# Substitutions in a minibinder against a type I restriction subunit

The target is a sequence from restriction subunit R of a gammaproteobacterial type I restriction-modification system, possibly a single domain of it. The site is a mostly helical surface with adjoining loops, mixing hydrophobic, polar and charged residues.

Target sequence: MAVNKHAQAYYGVFKKELPEVFVVKDVQVQDKWTKLAFDVDNIIVKAVAENSLNPQDIEKVVKTSLLPLLFTACREIGAGMNQVNRIVETIIQILRVGLMKS

Starting binder, a 69-residue minibinder that contacts the site through two helices: MSLRFLASLIEDQEAKIRGFIRDFEERRRRDGEDDDEDAEADFLRGLAQMRADLDDLKSIYRRERRRAA

Here is the predicted structure of the unmutated complex.
């Protein structure tokens, strides 16, 4: 079992929303976006650990940290705000489902 | 505990907004005043979203501070 199934899910979102990035199998590109997936997971883990925050606040905290992180990464490859927003919204939906199950 | 976490996020977001503005201004200086309407529109949308997110964090912080008092 992979230690970080959640990072794998976020990496999957990147591949789905930014398919042109992953057409060429470039180790540096794969490593960069894998590290980004771990950064996303760390943001979510830290926010969820704040037990005093309700689920809606957790979503807002996560969204706040995700936006500048993903905008920077997407800007480097020429992707615009539409792609950034789709990725953020998808990751928040994954988080929302996870919060409802707890 | 949540107050320290939220305060740290607020400080981080303020710094990221300052960096976001500086990065755009440096790119515009480097590229000149060439009209890149799409890049400016994306910048303004991103900035507005980051500022709205900051306002949300501050609202959460104020609510949590009142509960702790």
């Amino acid at each position: 079992m992979a230690v970080n199934k959640h990072a794998q899910a976020y990496y999957g979102v990147f591949k789905k929303e930014l398919p042109e990035v992953f057409v060429v199998k470039d180790v540096q590109v794969q490593d960069k976006w894998t590290k980004l997936a771990f950064d996303v997971d760390n943001i979510i883990v830290k926010a969820v650990a704040e037990n005093s925050l309700n689920p809606q606040d957790i979503e807002k905290v996560v969204k706040t940290s995700l936006l500048p992180l993903l905008f920077t990464a997407c800007r480097e490859i020429g992707a615009g705000m539409n792609q950034v927003n789709r990725i953020v919204e998808t990751i928040i939906q994954i988080l929302r489902v996870g919060l409802m199950k707890s | 505990m949540s107050l320290r976490f939220l305060a740290s996020l607020i400080e981080d977001q303020e710094a990221k907004i300052r960096g976001f503005i500086r990065d755009f201004e440096e790119r515009r200086r480097r590229d000149g005043e060439d009209d890149d309407e799409d890049a400016e529109a994306d910048f303004l949308r991103g900035l507005a979203q980051m500022r709205a997110d900051l306002d949300d964090l501050k609202s959460i912080y104020r609510r949590e501070r009142r509960r702790a008092a």

All structures and outcomes here are computed, and nothing has been measured experimentally. Each mutant is made from and compared with the baseline, the best design up to that point. Substitutions always refer to the binder.

(1) M1S/F43Q is a better predicted binder than the starting design. On helix 2, F43 has no consistent contact, whereas Q43 lies against target F71 and R75. A flexible, polar side chain may suit this mixed aromatic and charged patch. Binder position 1 only grazes target E50 in either form. Elsewhere, binder L6 meets target L53, and binder S2 and Q13 gain hydrogen bonds to the target backbone. Both substitutions enter the baseline.

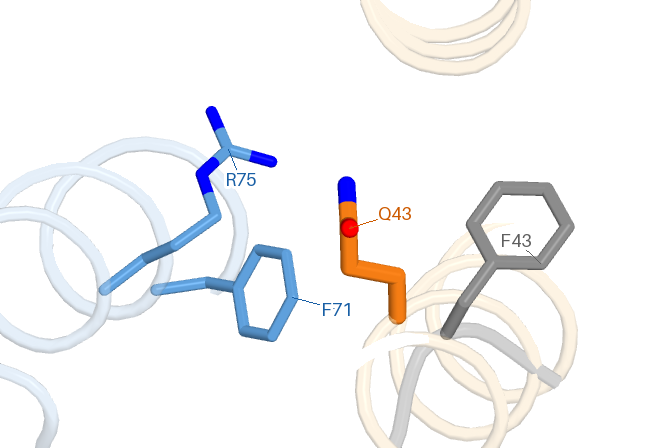
F43Q beside target F71 and R75, with the old side chain in gray, the new one in orange and target residues in blue. Here and below, any dashes link polar atoms that lie close in one sampled model; the description keeps to bonds found in a majority of the models.

(2) F5W/F20N ranks level with the baseline and is not kept. On helix 1, W5 retains the contacts of F5 with target A47, E50 and V61 and adds L53. The smaller N20 leaves target P68 and only brushes F71 and R75, and the backbone hydrogen bonds from binder S2 and Q13 disappear. Gains and losses may cancel.

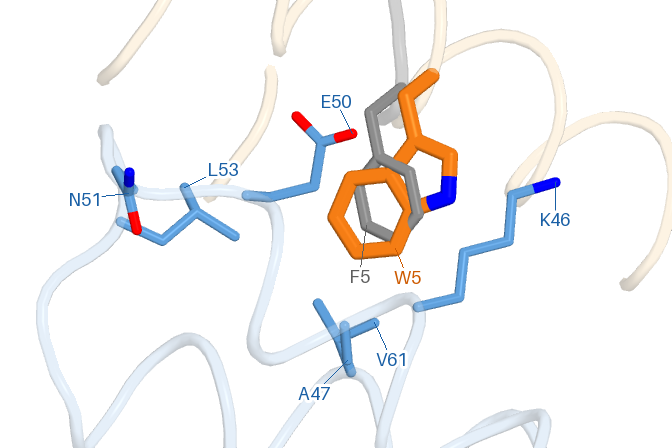
F5W with target A47, E50, L53 and V61.

(3) D42K/M50R/I60M is strongly disfavored by the calculation, which cannot place it reliably. In the baseline, D42 hydrogen-bonds to the backbone of target M81, M50 covers target L67, P68 and F71, and I60 rests against target D57 and K60. Putting a charged arginine on the hydrophobic patch is a plausible cause, though not an isolated one.

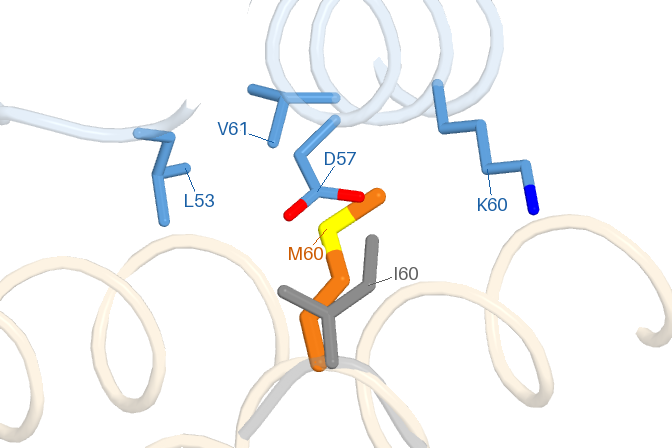
I60M overlaid on the baseline pose, near target D57 and K60.

(4) R45Q/R63A/E64D ranks far lower, with no dependable binding mode. Binder R45 normally contacts target M81 and hydrogen-bonds to N82, while binder R63 forms a salt bridge with target D57. Alanine cannot make that bridge, and D64 keeps a negative charge near D57, so the electrostatics there probably worsen.

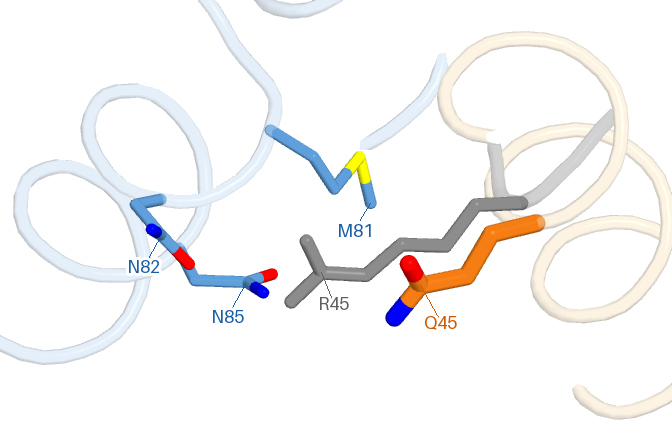
R45Q near target M81, N82 and N85.

(5) Q43F/M50Y/D53Q is predicted to destabilize the complex greatly. Restoring F43 forfeits the contacts with target F71 and R75, and Y50 loses F71 as well. Q53 reaches target L67 but trades the salt bridge between binder D53 and target K63 for a backbone hydrogen bond. Binder D42 also loses its packing against target G80 and M81, so the cost may be spread widely.

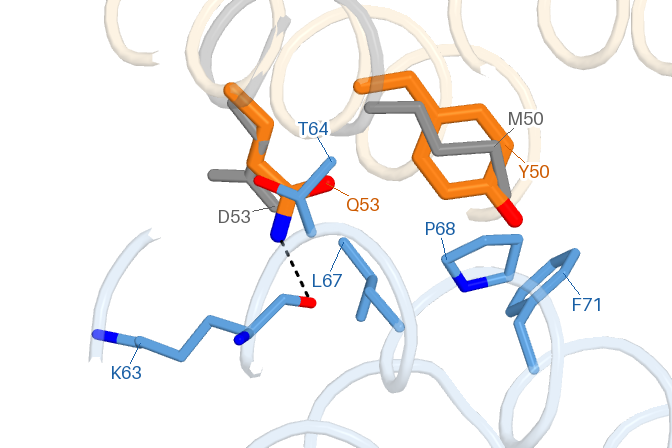
D53Q and M50Y with target K63, T64, L67, P68 and F71.

(6) F5Y/R27N/L57F is a poorer predicted binder. Y5 adds a contact with target K46 and a hydrogen bond to the A47 backbone, N27 removes a positive charge near target R75, and F57 touches target V61 and T64 as L57 does. These contacts do not explain the decline, although the bulkier F57 might fit less well.

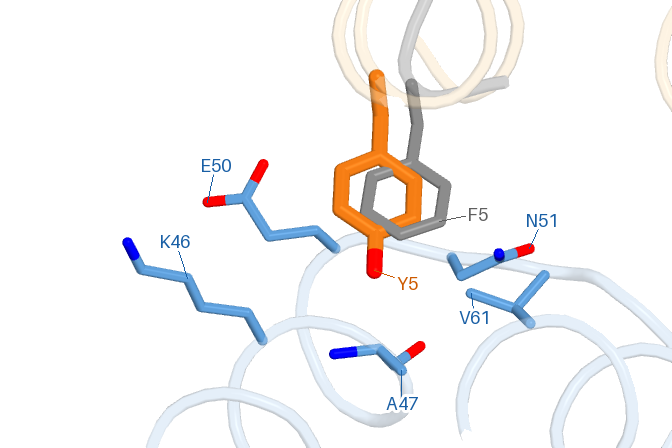
F5Y with target K46, A47, E50 and V61.

(7) Q43D/D53T leaves the ranking essentially unchanged and is not carried forward. D43 gains a salt bridge with target R75 but loses F71. T53 gives up the bridge to target K63 while fitting against K63, T64 and L67, and binder Q49 leaves L67. One ion pair may compensate for the other.

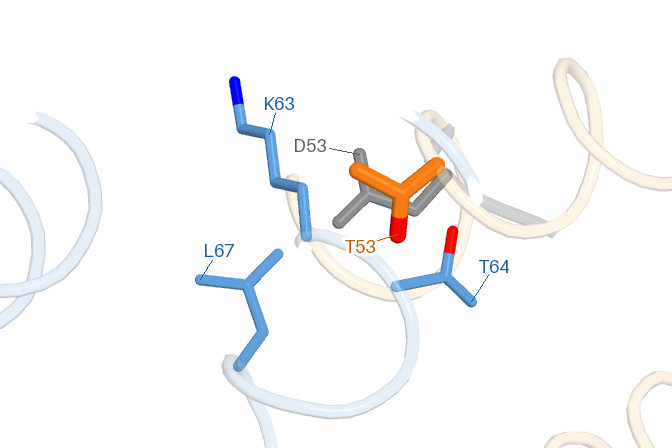
D53T with target K63, T64 and L67.

(8) L9R/I60V is heavily disfavored by the calculation, and its placement is uncertain. R9 puts a charge where leucine meets hydrophobic target V61. V60 shortens the side chain lying against target D57 and K60. Either could weaken the nonpolar packing.

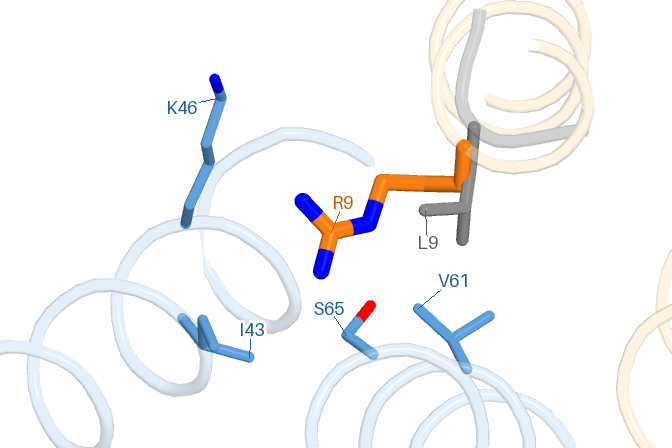
L9R superposed on the baseline pose, near target K46, V61 and S65.

(9) M50L/R63Y is a much poorer predicted binder, with no trustworthy model of the complex. Leucine remains hydrophobic, but its branched shape may not follow target L67, P68 and F71 as methionine does. Tyrosine cannot replace the salt bridge to target D57. Their separate effects are unresolved.

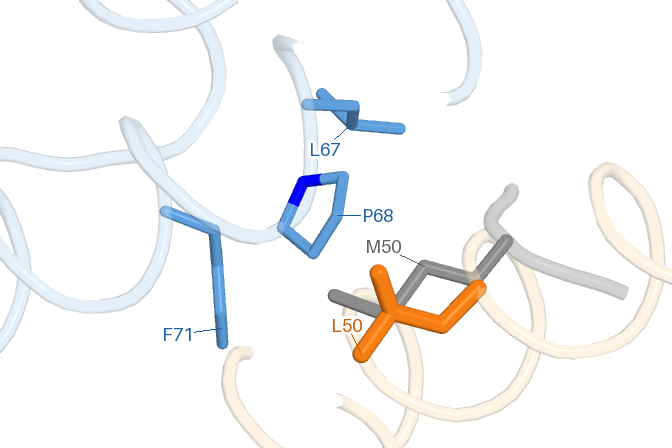
M50L near target L67, P68 and F71.

(10) F20E/D42E is neither favored nor disfavored, so the baseline stands. E20 loses target P68 but keeps F71 and forms a salt bridge with R75, which binder Q43 no longer touches. E42 preserves the hydrogen bond to the target M81 backbone. Position 20 apparently does not need an aromatic ring.

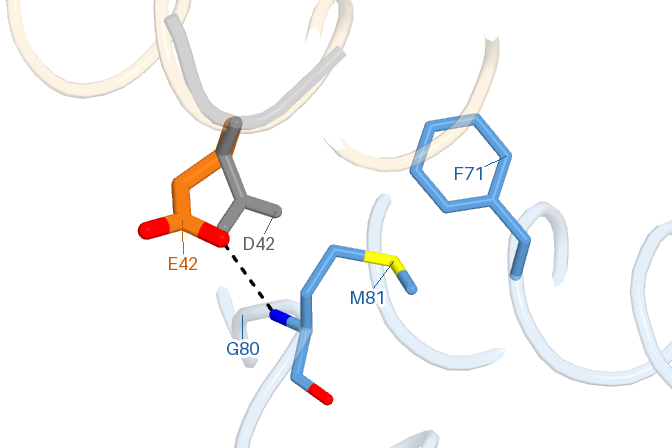
D42E with target F71, G80 and M81.

(11) With F20E/R45Y/L57D, the design ranks far lower and cannot be positioned with confidence. Since F20E is tolerated in mutant 10, suspicion falls on the other two. Y45 replaces the arginine that reaches target M81 and N82, and D57 in the binder brings a carboxylate to the nonpolar contact with target V61 and T64.

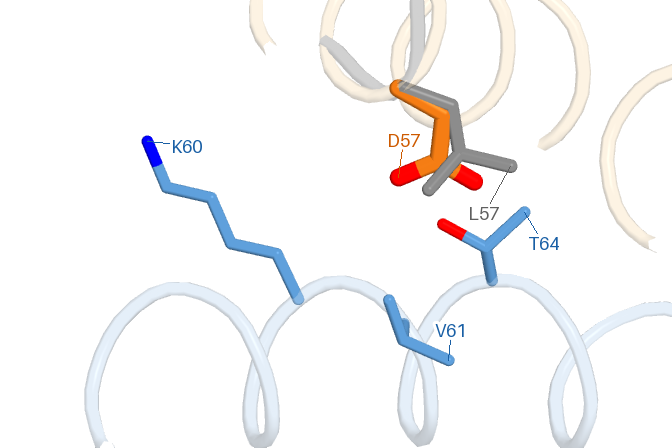
L57D overlaid on the baseline pose, near target K60, V61 and T64.

(12) F5M/D42N is predicted to destabilize the complex substantially. N42 keeps the contacts of D42 with target G80 and M81. M5 retains target V61 and reaches N51 but loses A47 and E50. Binder L6 also leaves target L53, and binder Q43 leaves F71. The broad ring at position 5 may help seat helix 1, although lost charge at 42 could also matter.

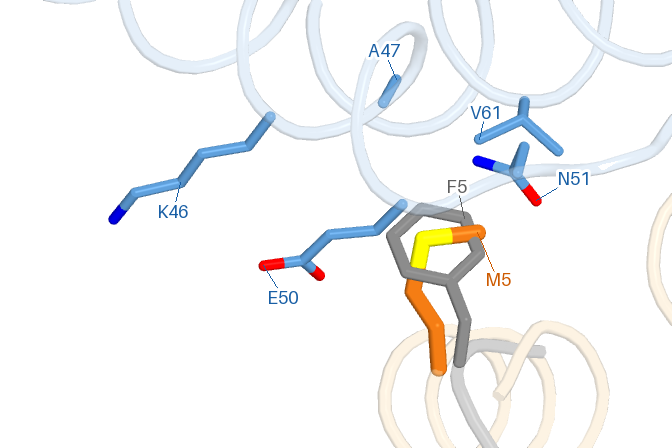
F5M with target A47, E50, N51 and V61.

(13) The calculation strongly disfavors Q13F/Q49R/M50F. F13 adds target P68 but cannot hydrogen-bond to the T64 backbone as glutamine does. R49 loses target L67, F50 loses P68, and binder R45 detaches from target M81 and N82. The added rings apparently do not make up for the weakened contacts along helix 2.

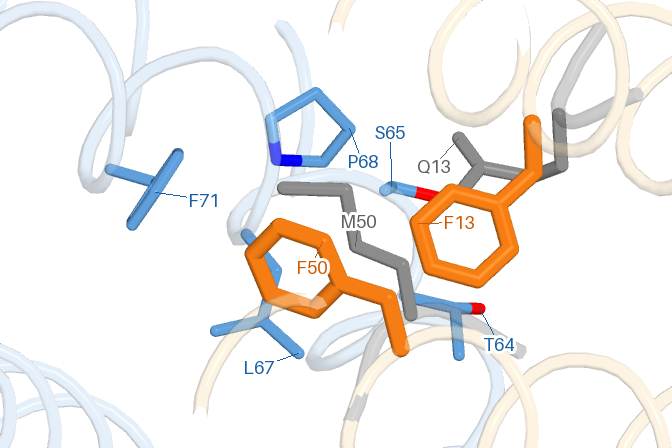
M50F and Q13F with target T64, L67, P68 and F71.

(14) G46T/Q49Y/I60F ranks much lower, and no reliable arrangement emerges. Binder G46 sits just within reach of target L67, F71 and M81, where a branched side chain might obstruct close approach. Y49 and F60 also add bulk, beside target L67 and target D57 and K60 respectively. Crowding is a possible explanation.

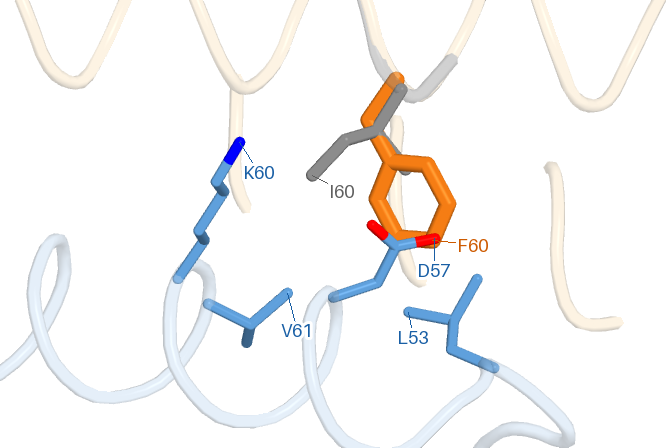
I60F superposed on the baseline pose, near target D57 and K60.

(15) A39E/D42E/D53E is predicted to stabilize the complex. E53, one methylene longer than aspartate, forms salt bridges with both target K60 and K63 and lies along K63, T64 and L67. Binder D56 also pairs with K60. E42 keeps only the hydrogen bond to the target M81 backbone, and position 39 has no persistent contact before or after. The contacts point to E53, though it is not tested alone. All three substitutions enter the baseline.

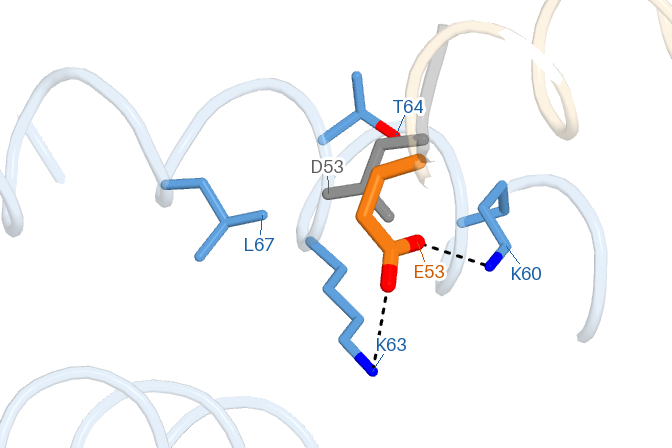
D53E with target K60, K63, T64 and L67.

(16) F5T/R45S/M50R is a far poorer predicted binder than the new baseline, and its position is unresolved. T5 removes the ring against target E50 and V61, S45 is probably too short to reach target M81 and N82, and R50 again brings charge to target L67, P68 and F71. Any of these could contribute.

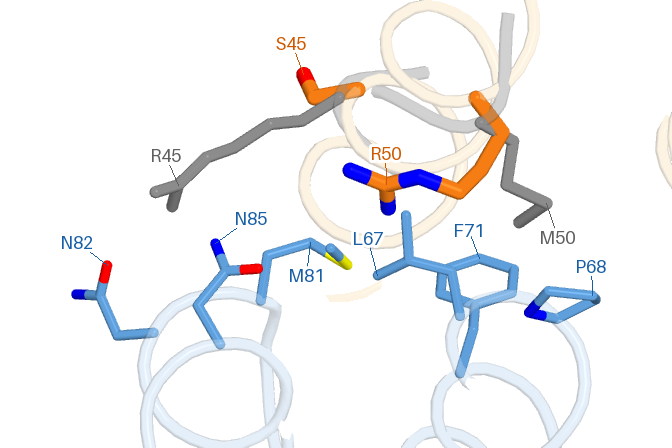
M50R and R45S overlaid on the baseline pose, near target L67, P68, F71, M81 and N82.

(17) L6R/E42R/E64Q ranks far lower and is modelled in a different pose. R6 loses the hydrophobic contact with target L53 and only skims V48 and L99. R42 loses the hydrogen bond to the target M81 backbone, and Q64 has no lasting contact. Removing the negative charge near target D57 does not rescue the combination.

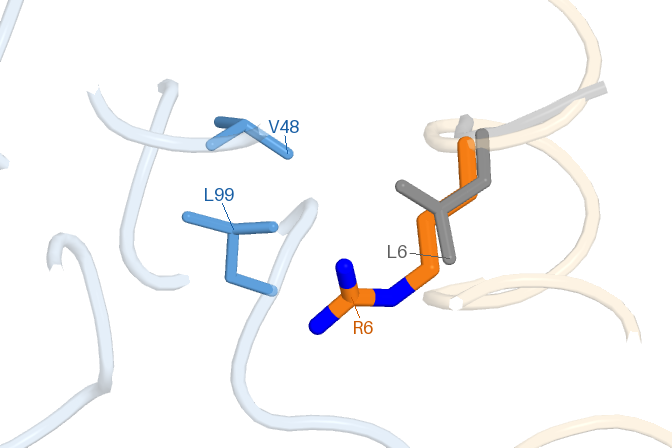
L6R with target V48 and L99, with the baseline binder laid onto the new pose.

The best design overall is mutant 15, which carries M1S/A39E/D42E/F43Q/D53E. It ranks far higher than the starting design, and its interface is predicted with confidence.

Final sequence: SSLRFLASLIEDQEAKIRGFIRDFEERRRRDGEDDDEDEEAEQLRGLAQMRAELDDLKSIYRRERRRAA

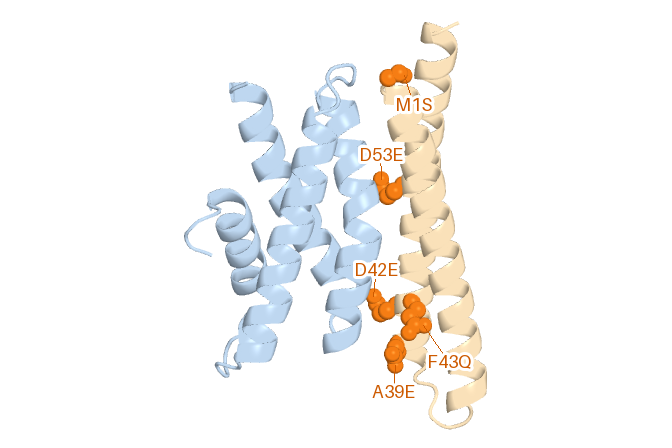
The final complex, with the target in pale blue, the binder in pale orange and side chains that differ from the start as orange spheres.

The predictions favor a hydrophobic center bordered by matched charges, although no substitution is tested alone. Binder F5, L9 and L57 surround target V61, binder L6 meets target L53, and binder M50 spans target L67, P68 and F71. Position 5 appears to prefer a ring, with tryptophan tolerated. Methionine at 50 and isoleucine at 60 are best retained, since every mutant replacing either ranks far lower.

Around this center, the predictions favor glutamate at binder 53 and aspartate at 56 facing the target lysines K60 and K63, arginine at 63 facing target D57, and arginine at 45 reaching target M81 and N82. They also favor an acid at binder 42 beside the target M81 backbone and a polar residue at 43 beside target R75. Position 20 is more permissive. They argue against charge at binder 6, 9, 50 or 57, against losing either interface arginine at 45 or 63, and, more tentatively, against added bulk at 46, 49, 57 and 60.